# Fitting a minibinder to a DUF2384 protein

A tryptophan, with its broad double ring, is the landmark of this site on a DUF2384 domain-containing protein from a Gammaproteobacteria bacterium. It sits at the end of a helix, just past a valine and a second tryptophan.

The target: MVGYQDVLALLGGRAAVGKGVKTVADLDAAVSAGLPRAALDHVVEYAAPPAERAKLRNRVVPRASYQRRRRLSAAHSAATERLARVAAMARWVWEDDQKARQFLWRTHPELGGRRPIDVALTELGAREVEEILARGIHGLPV

The starting minibinder, 64 residues long: SKEERNRRKFEKALEKARKAVRKGKKPSEKEIKELLRAYKKEFGFDDLSDLFKFMALLKEVMKQ

Predicted structure:
Amino acid sequence: MVGYQDVLALLGGRAAVGKGVKTVADLDAAVSAGLPRAALDHVVEYAAPPAERAKLRNRVVPRASYQRRRRLSAAHSAATERLARVAAMARWVWEDDQKARQFLWRTHPELGGRRPIDVALTELGAREVEEILARGIHGLPV
Amino acid sequence: SKEERNRRKFEKALEKARKAVRKGKKPSEKEIKELLRAYKKEFGFDDLSDLFKFMALLKEVMKQ
Repeated sequence: MVGYQDVLALLGGRAAVGKGVKTVADLDAAVSAGLPRAALDHVVEYAAPPAERAKLRNRVVPRASYQRRRRLSAAHSAATERLARVAAMARWVWEDDQKARQFLWRTHPELGGRRPIDVALTELGAREVEEILARGIHGLPV
Repeated sequence: SKEERNRRKFEKALEKARKAVRKGKKPSEKEIKELLRAYKKEFGFDDLSDLFKFMALLKEVMKQ
């Protein structure tokens, strides 16, 4: 099961996010306060092949905002965390980084022919992808 | 053979999860992960249909 620690790792760990992050509530507070932009760099580096990283980053945070600020807005931090959570769940399910990325970048009938990486860029889309990965007819731990 | 080893590993992981449920507990996260790993080796695991099949198995384990 994916916990806050798995999400934190993809955000760059306590070194990037903050040494005080020891619980789900701490991670939520850090996101609400604004993640460092390096957290987005870490997520994108995991979730995307090299050629796609800059494009994905710019879809999460506009380039001008990213370049101007070392800390992300609360809204951009939330988007970053959602992407990290989807990626962490894919990593948990496949336990193979290459297969997890293939899942993220391929189309799936269960997503109406869309790619998880594109769907996860909105709050509702990320929830949809998470539910599919976590869905086991109420068989998996909530 | 490799196939026999994979099947034996899967059956062992499955029985471990079933024992937890018989004791009135949920399988631990570690036990679920071991079952998933053994499932992957025995049956392959490439797409979402495989994930749904595994989750159906896990649901069956939880119901007994």

All structures and binding effects here are computed predictions, not measurements. Each step swaps binder residues in the working design, meaning the best one so far. The starting design has no reliably modelled position on the target.

## 1. Positions 37, 45 and 55

With alanine in place of Arg37, aspartate in place of Phe45 and phenylalanine in place of Met55, the predicted interface becomes weaker. The swaps fall in the binder's second helix, the following loop and the third helix. Neither design docks reliably, so contacts cannot explain the loss.

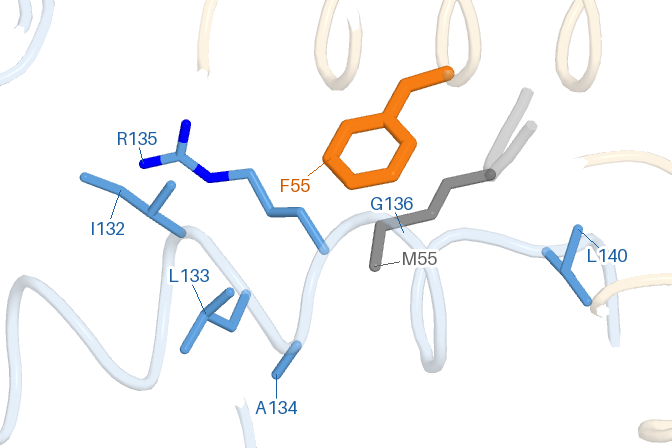
Phenylalanine (orange) in place of Met55 (gray), with target residues including Gly136 and Leu140 in blue. These views use one predicted model apiece and draw its polar contacts as dashes; the description keeps to bonds found in a majority of the models.

## 2. Positions 33 and 51

If tyrosine goes in place of Lys33 and methionine in place of Leu51, binding is expected to weaken. The second helix loses a charge and the third gains a more flexible side chain, but again there is no dependable complex to inspect.

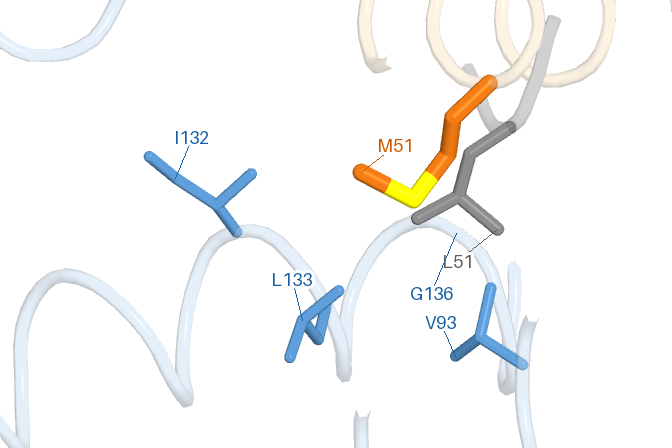
Methionine in place of Leu51, with target Val93, Ile132, Leu133 and Gly136.

## 3. Positions 29 and 55

Relative to the start, aspartate in place of Glu29 with serine in place of Met55 is predicted to bind far better. This becomes the working design.

The binder now settles into place. Asp29, on its second helix, hydrogen-bonds to the backbone of target Met1. Ser55 rests against target Gly136 and bonds to its backbone. Glycine has no side chain, so a small partner may let the helices approach closely, though either swap could drive the gain.

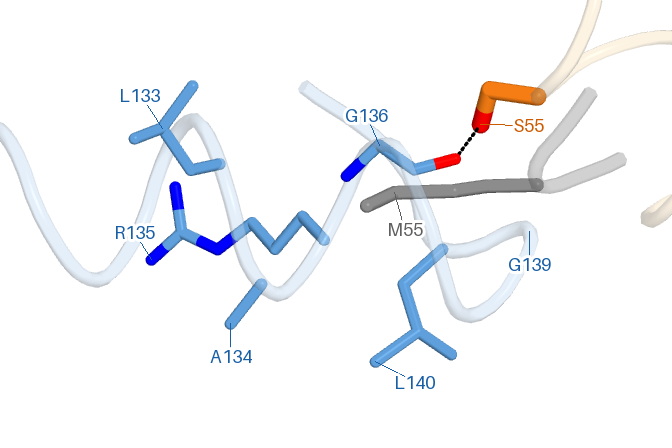
Serine in place of Met55, with target Arg135, Gly136 and Gly139.

## 4. Positions 45 and 52

With tyrosine in place of Phe45 and methionine in place of Phe52, the modelled interface weakens. Tyr45 still lies against target Val93 and Trp94 but loses the backbone hydrogen bond to Lys99. On the third helix, Phe52 reaches target Glu110, Ile132 and Val142, while methionine keeps only Val142.

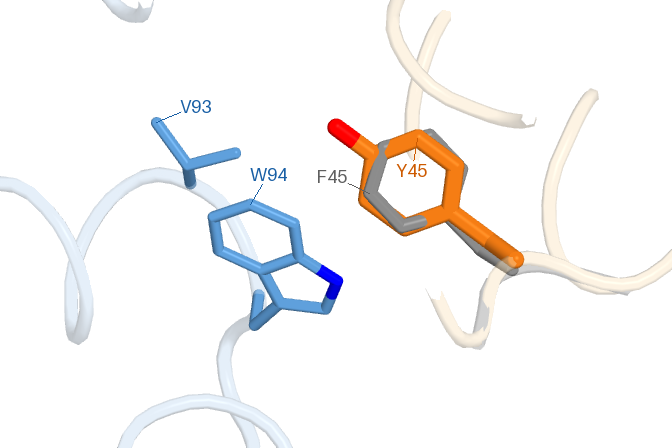
Tyrosine in place of Phe45, with target Val93 and Trp94.

## 5. Positions 36 and 51

If serine goes in place of Leu36 and methionine in place of Leu51, predicted binding falls sharply. The binder no longer docks reliably. Leu36 only grazes target Trp92 and Val93, whereas Leu51 nestles among Val93, Leu133, Gly136 and Ile137. That greasy patch may prefer leucine's branched shape, or serine may unsettle the second helix.

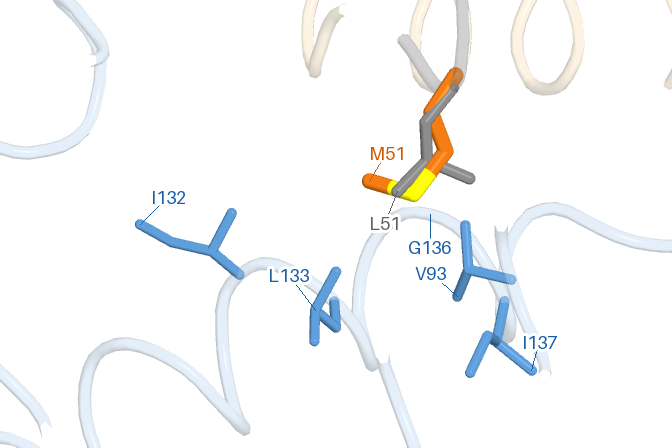
Methionine in place of Leu51, with target Val93, Leu133, Gly136 and Ile137.

## 6. Positions 29 and 54

Against the working design, glutamate in place of Asp29 with tyrosine in place of Phe54 is predicted to bind far worse. The longer acid loses the bond to target Met1, while either ring at 54 merely brushes target Gly136 and Ile137. Binder Phe45 also loses its bond to target Lys99, and Leu51 leaves target Val93, suggesting a shifted fit.

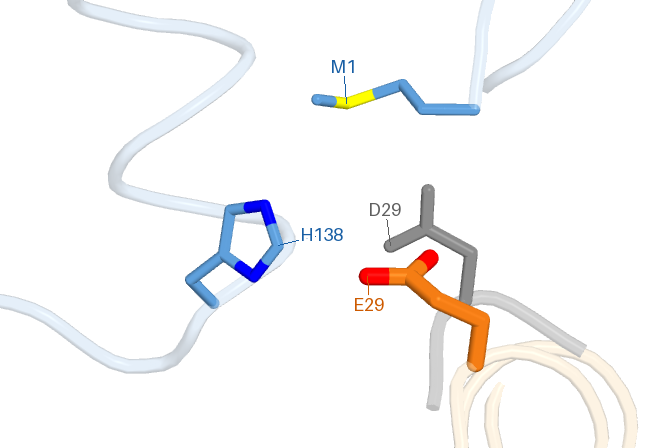
Glutamate in place of Asp29, with target Met1 and His138.

## 7. Positions 48 and 51

With lysine in place of Leu48 and asparagine in place of Leu51, the computed interface becomes much weaker. No dependable docking remains. Leu48, early in the third helix, normally sits among target Phe103, His108, Glu110 and Ile132. Burying polar groups where these two leucines sit is probably costly.

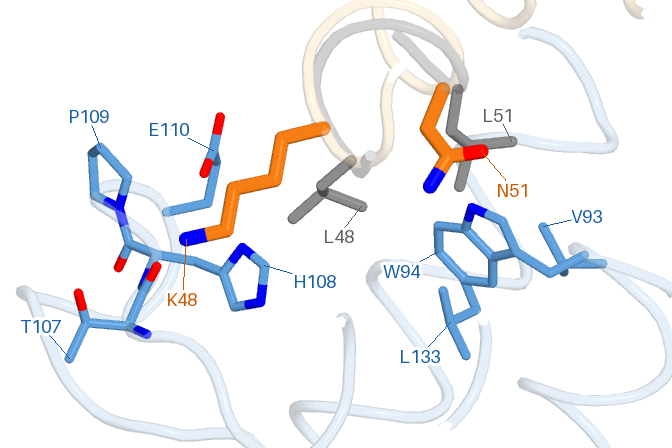
Lysine in place of Leu48 and asparagine in place of Leu51, overlaid on the earlier pose with target Val93, His108 and Leu133.

## 8. Positions 32 and 58

If tyrosines go in place of both Ile32 and Leu58, binding is expected to weaken. Ile32 only skims the target, whereas Tyr32 presses against its Trp92 and Ile137 and bonds to the latter's backbone. But Tyr58 gives up leucine's hold on target His138 and Gly139, and binder Lys40 slips off target Trp94. The losses apparently outweigh the gains.

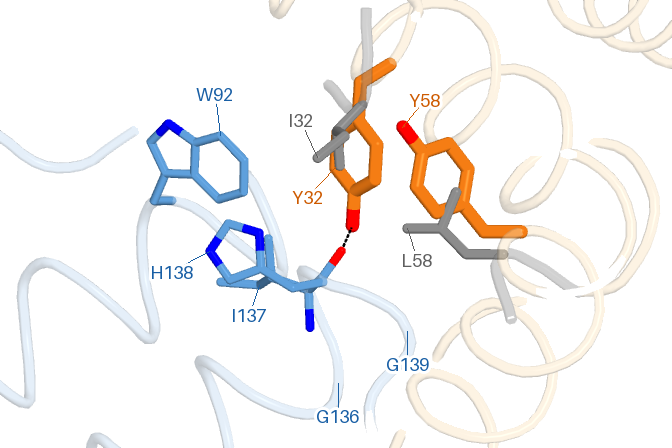
Tyrosines in place of Ile32 and Leu58, with target Trp92, Ile137 and His138.

## 9. Positions 51, 58 and 59

Compared with the working design, tyrosine in place of Leu51, alanine in place of Leu58 and glutamate in place of Lys59 give far worse predicted binding. Tyr51 adds hydrogen bonds to the target backbone at Ile132, Leu133 and Gly136. Yet binder Leu48 loses target Ile132 and Phe52 loses target Val142, so the ring may displace its neighbours. Ala58 hardly reaches the target, while Glu59 keeps lysine's contact with target Gly139.

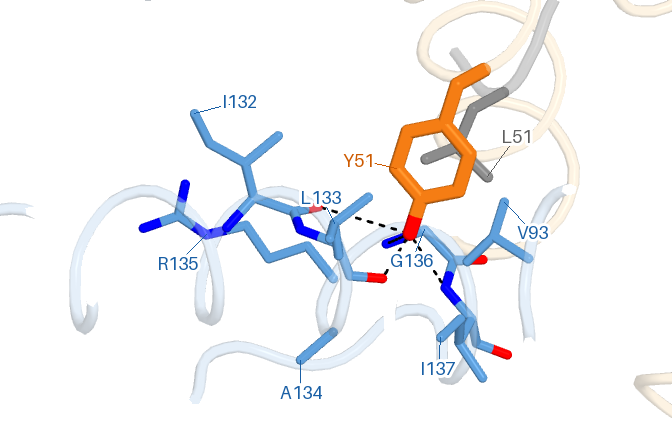
Tyrosine in place of Leu51, with target Val93, Ile132, Leu133 and Gly136.

## 10. Positions 32, 52 and 58

With leucine in place of Ile32, asparagine in place of Phe52 and glutamine in place of Leu58, the predicted interface weakens. Leu32 meets target His138, Asn52 bonds to target Glu110 and Arg135, and Gln58 bonds to the target backbone. Meanwhile, contacts with target Met1, Trp94 and Phe103 disappear. New hydrogen bonds may repay little, since they replace bonds to water.

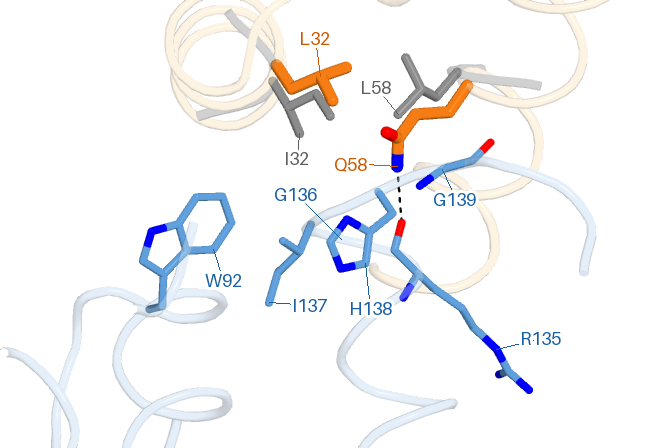
Glutamine in place of Leu58 and leucine in place of Ile32, with target Arg135, His138 and Gly139.

## 11. Positions 47, 51 and 59

If the binder takes glutamine in place of Asp47, asparagine in place of Leu51 and arginine in place of Lys59, computed binding drops steeply. Docking becomes uncertain. Loop residue Asp47 only grazes target Trp94, so the likelier cause is a polar group in Leu51's hydrophobic seat, as in step 7.

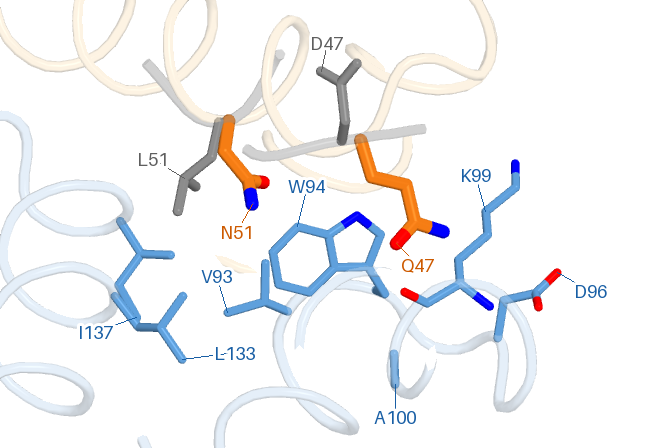
Asparagine in place of Leu51 and glutamine in place of Asp47, overlaid on the earlier pose with target Val93, Trp94 and Leu133.

## 12. Positions 52 and 55

Relative to the working design, tryptophan in place of Phe52 with valine in place of Ser55 is predicted to bind far worse. The binder finds no settled position. Both swaps add bulk, and valine lacks the hydroxyl that bonds to target Gly136, so crowding is plausible.

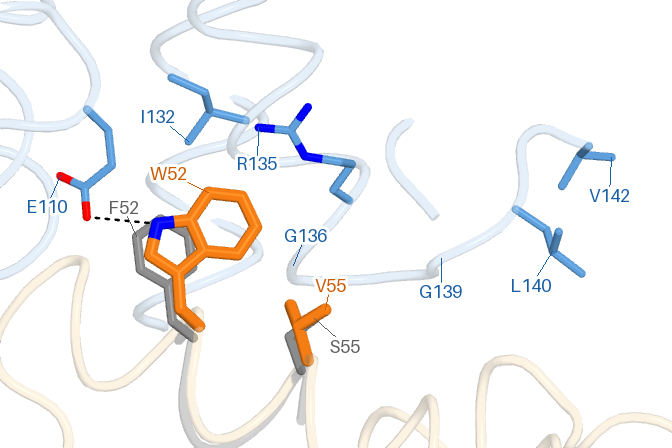
Tryptophan in place of Phe52 and valine in place of Ser55, with target Glu110, Gly136 and Val142.

## 13. Positions 59 and 62

With glutamine in place of Lys59 and lysine in place of Met62, the modelled interface becomes stronger. Both swaps join the working design.

Near the third helix's end, Met62 has no lasting contact, but lysine hydrogen-bonds to the backbone of target His138. Gln59 stays against target Gly139. Binder Asp29 also gains a bond to His138, while Ser55 loses its bond to target Gly136. Holding the histidine from two helices may explain the gain.

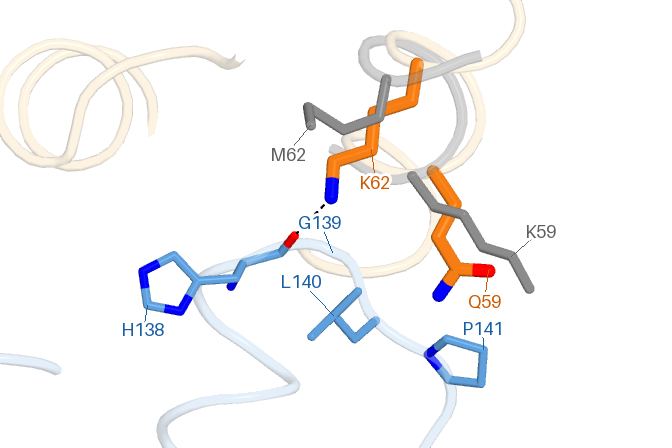
Glutamine in place of Lys59 and lysine in place of Met62, with target His138 and Gly139.

## 14. Positions 42, 52 and 58

If leucine goes in place of Glu42 and methionines in place of Phe52 and Leu58, binding is expected to improve. All three are carried forward.

The contacts explain this poorly. Position 42, on the second helix, stays clear of the target, and both methionines touch it more lightly than their predecessors. Binder Phe54 does settle onto target Ile137, but Asp46 loses a backbone bond to target Trp94.

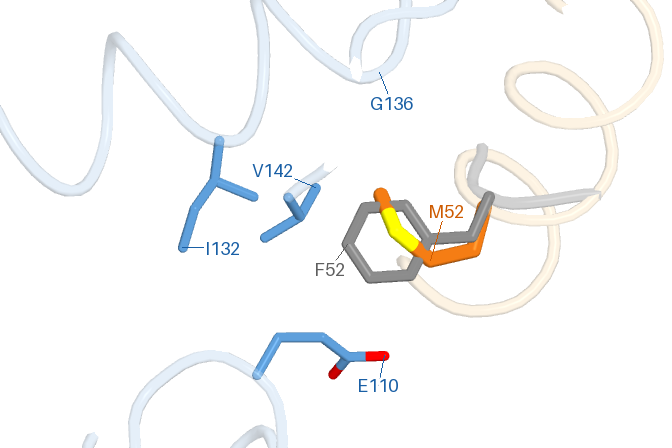
Methionine in place of Phe52, with target Glu110, Ile132, Gly136 and Val142.

## 15. Positions 37 and 55

Against the new working design, glycine in place of Arg37 with alanine in place of Ser55 is predicted to bind far worse. Arginine's salt bridge to target Glu95 vanishes, and binder Lys33 loses contacts with target Trp92 and Glu95. Ala55 still rests on target Gly136, so suspicion falls on the new glycine, which may also loosen its helix.

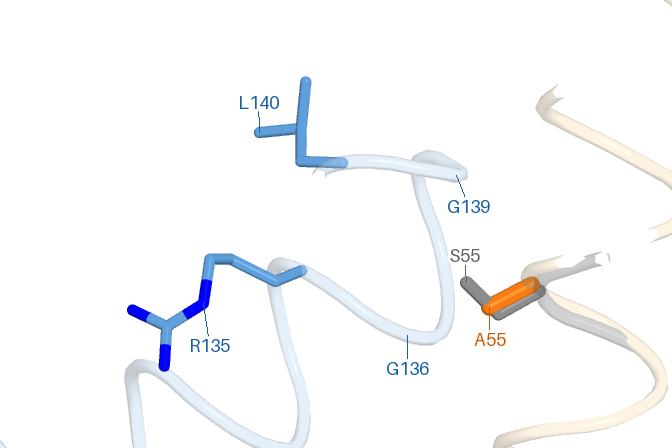
Alanine in place of Ser55, with target Arg135, Gly136 and Gly139.

## 16. Positions 45 and 58

With tryptophan in place of Phe45 and asparagine in place of Met58, the computed interface becomes much weaker. Reliable docking is lost. The larger ring may not fit against target Val93 and Trp94, and asparagine, a poor helix former, may disturb the stretch facing target His138.

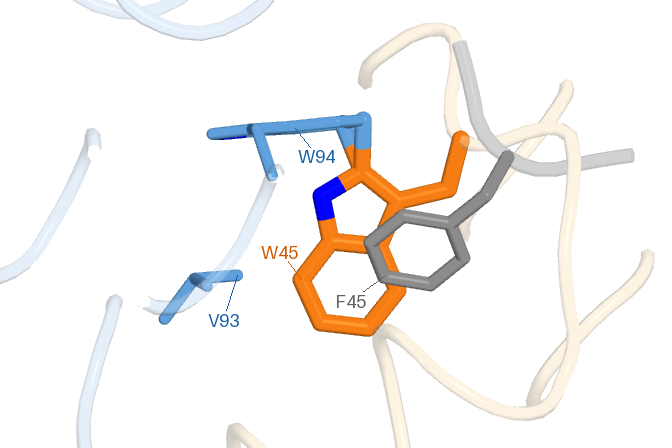
Tryptophan in place of Phe45, with target Val93 and Trp94.

## 17. Positions 37, 46 and 48

If glutamates go in place of Arg37, Asp46 and Leu48, predicted binding weakens greatly. Glu37 puts a like charge beside target Glu95. Glu46 keeps the salt bridge to target Lys99 but loses a backbone bond to Gln102. Glu48 bonds to target His108 while abandoning Phe103, Glu110 and Ile132. Repulsion and lost hydrophobic contact probably both contribute.

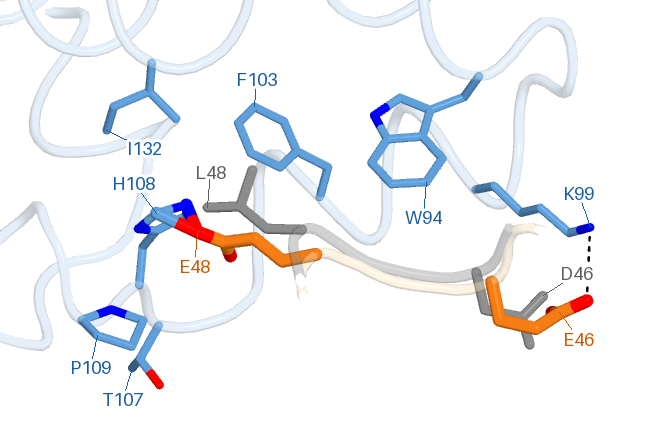
Glutamates in place of Leu48 and Asp46, with target Lys99, Phe103 and His108.

## 18. Positions 40, 48 and 58

Relative to the working design, threonine in place of Lys40 with phenylalanines in place of Leu48 and Met58 is predicted to bind worse. Phe48 keeps leucine's partners, and Phe58 sits more firmly on target His138 and Gly139. The short threonine, however, loses lysine's salt bridge to target Glu95 and its bonds to the backbone of Val93 and Trp94, a likely source of the decline.

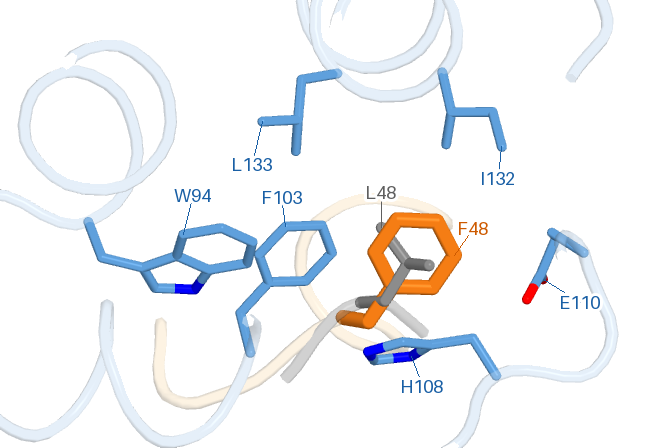
Phenylalanine in place of Leu48, with target Phe103, His108, Glu110 and Ile132.

## What this target wants

The best design comes from step 14, carries the swaps of steps 3 and 13 as well, and is predicted to bind far better than the start.

Its sequence: SKEERNRRKFEKALEKARKAVRKGKKPSDKEIKELLRAYKKLFGFDDLSDLMKFSALMQEVKKQ

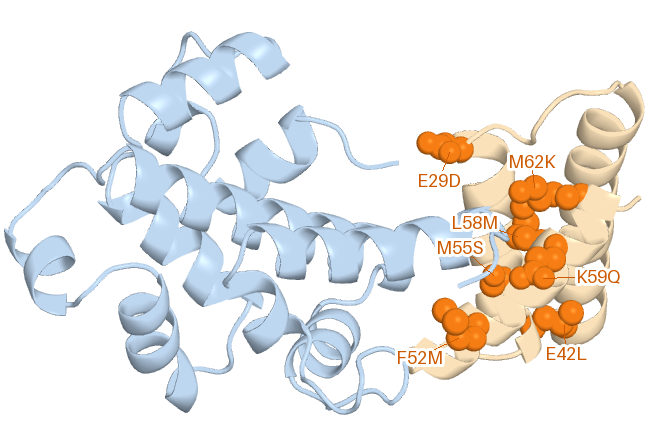
The final complex, with the target pale blue, the binder pale orange and side chains changed from the start as orange spheres.

No swap is tested alone, so each preference is an inference. The predictions favor a hydrophobic centre on the binder: Phe45 against target Val93 and Trp94, Leu48 against target Phe103 and Ile132, and Leu51 against target Val93, Leu133 and Ile137.

Around it, they favor matched charges, with binder Lys33, Arg37 and Lys40 surrounding target Glu95, and Asp46 facing target Lys99. They also favor a small serine at 55 opposite target Gly136, and hydrogen bonds from binder Asp29 and Lys62 to target His138. Methionine is tolerated at 52 and 58.

The predictions argue against polar residues at 48 and 51, any tested replacement for Leu51 or Phe45, bulk at 55, and removing the positive charges near target Glu95. Extra hydrogen bonds do not appear to help when they come at the expense of the hydrophobic centre.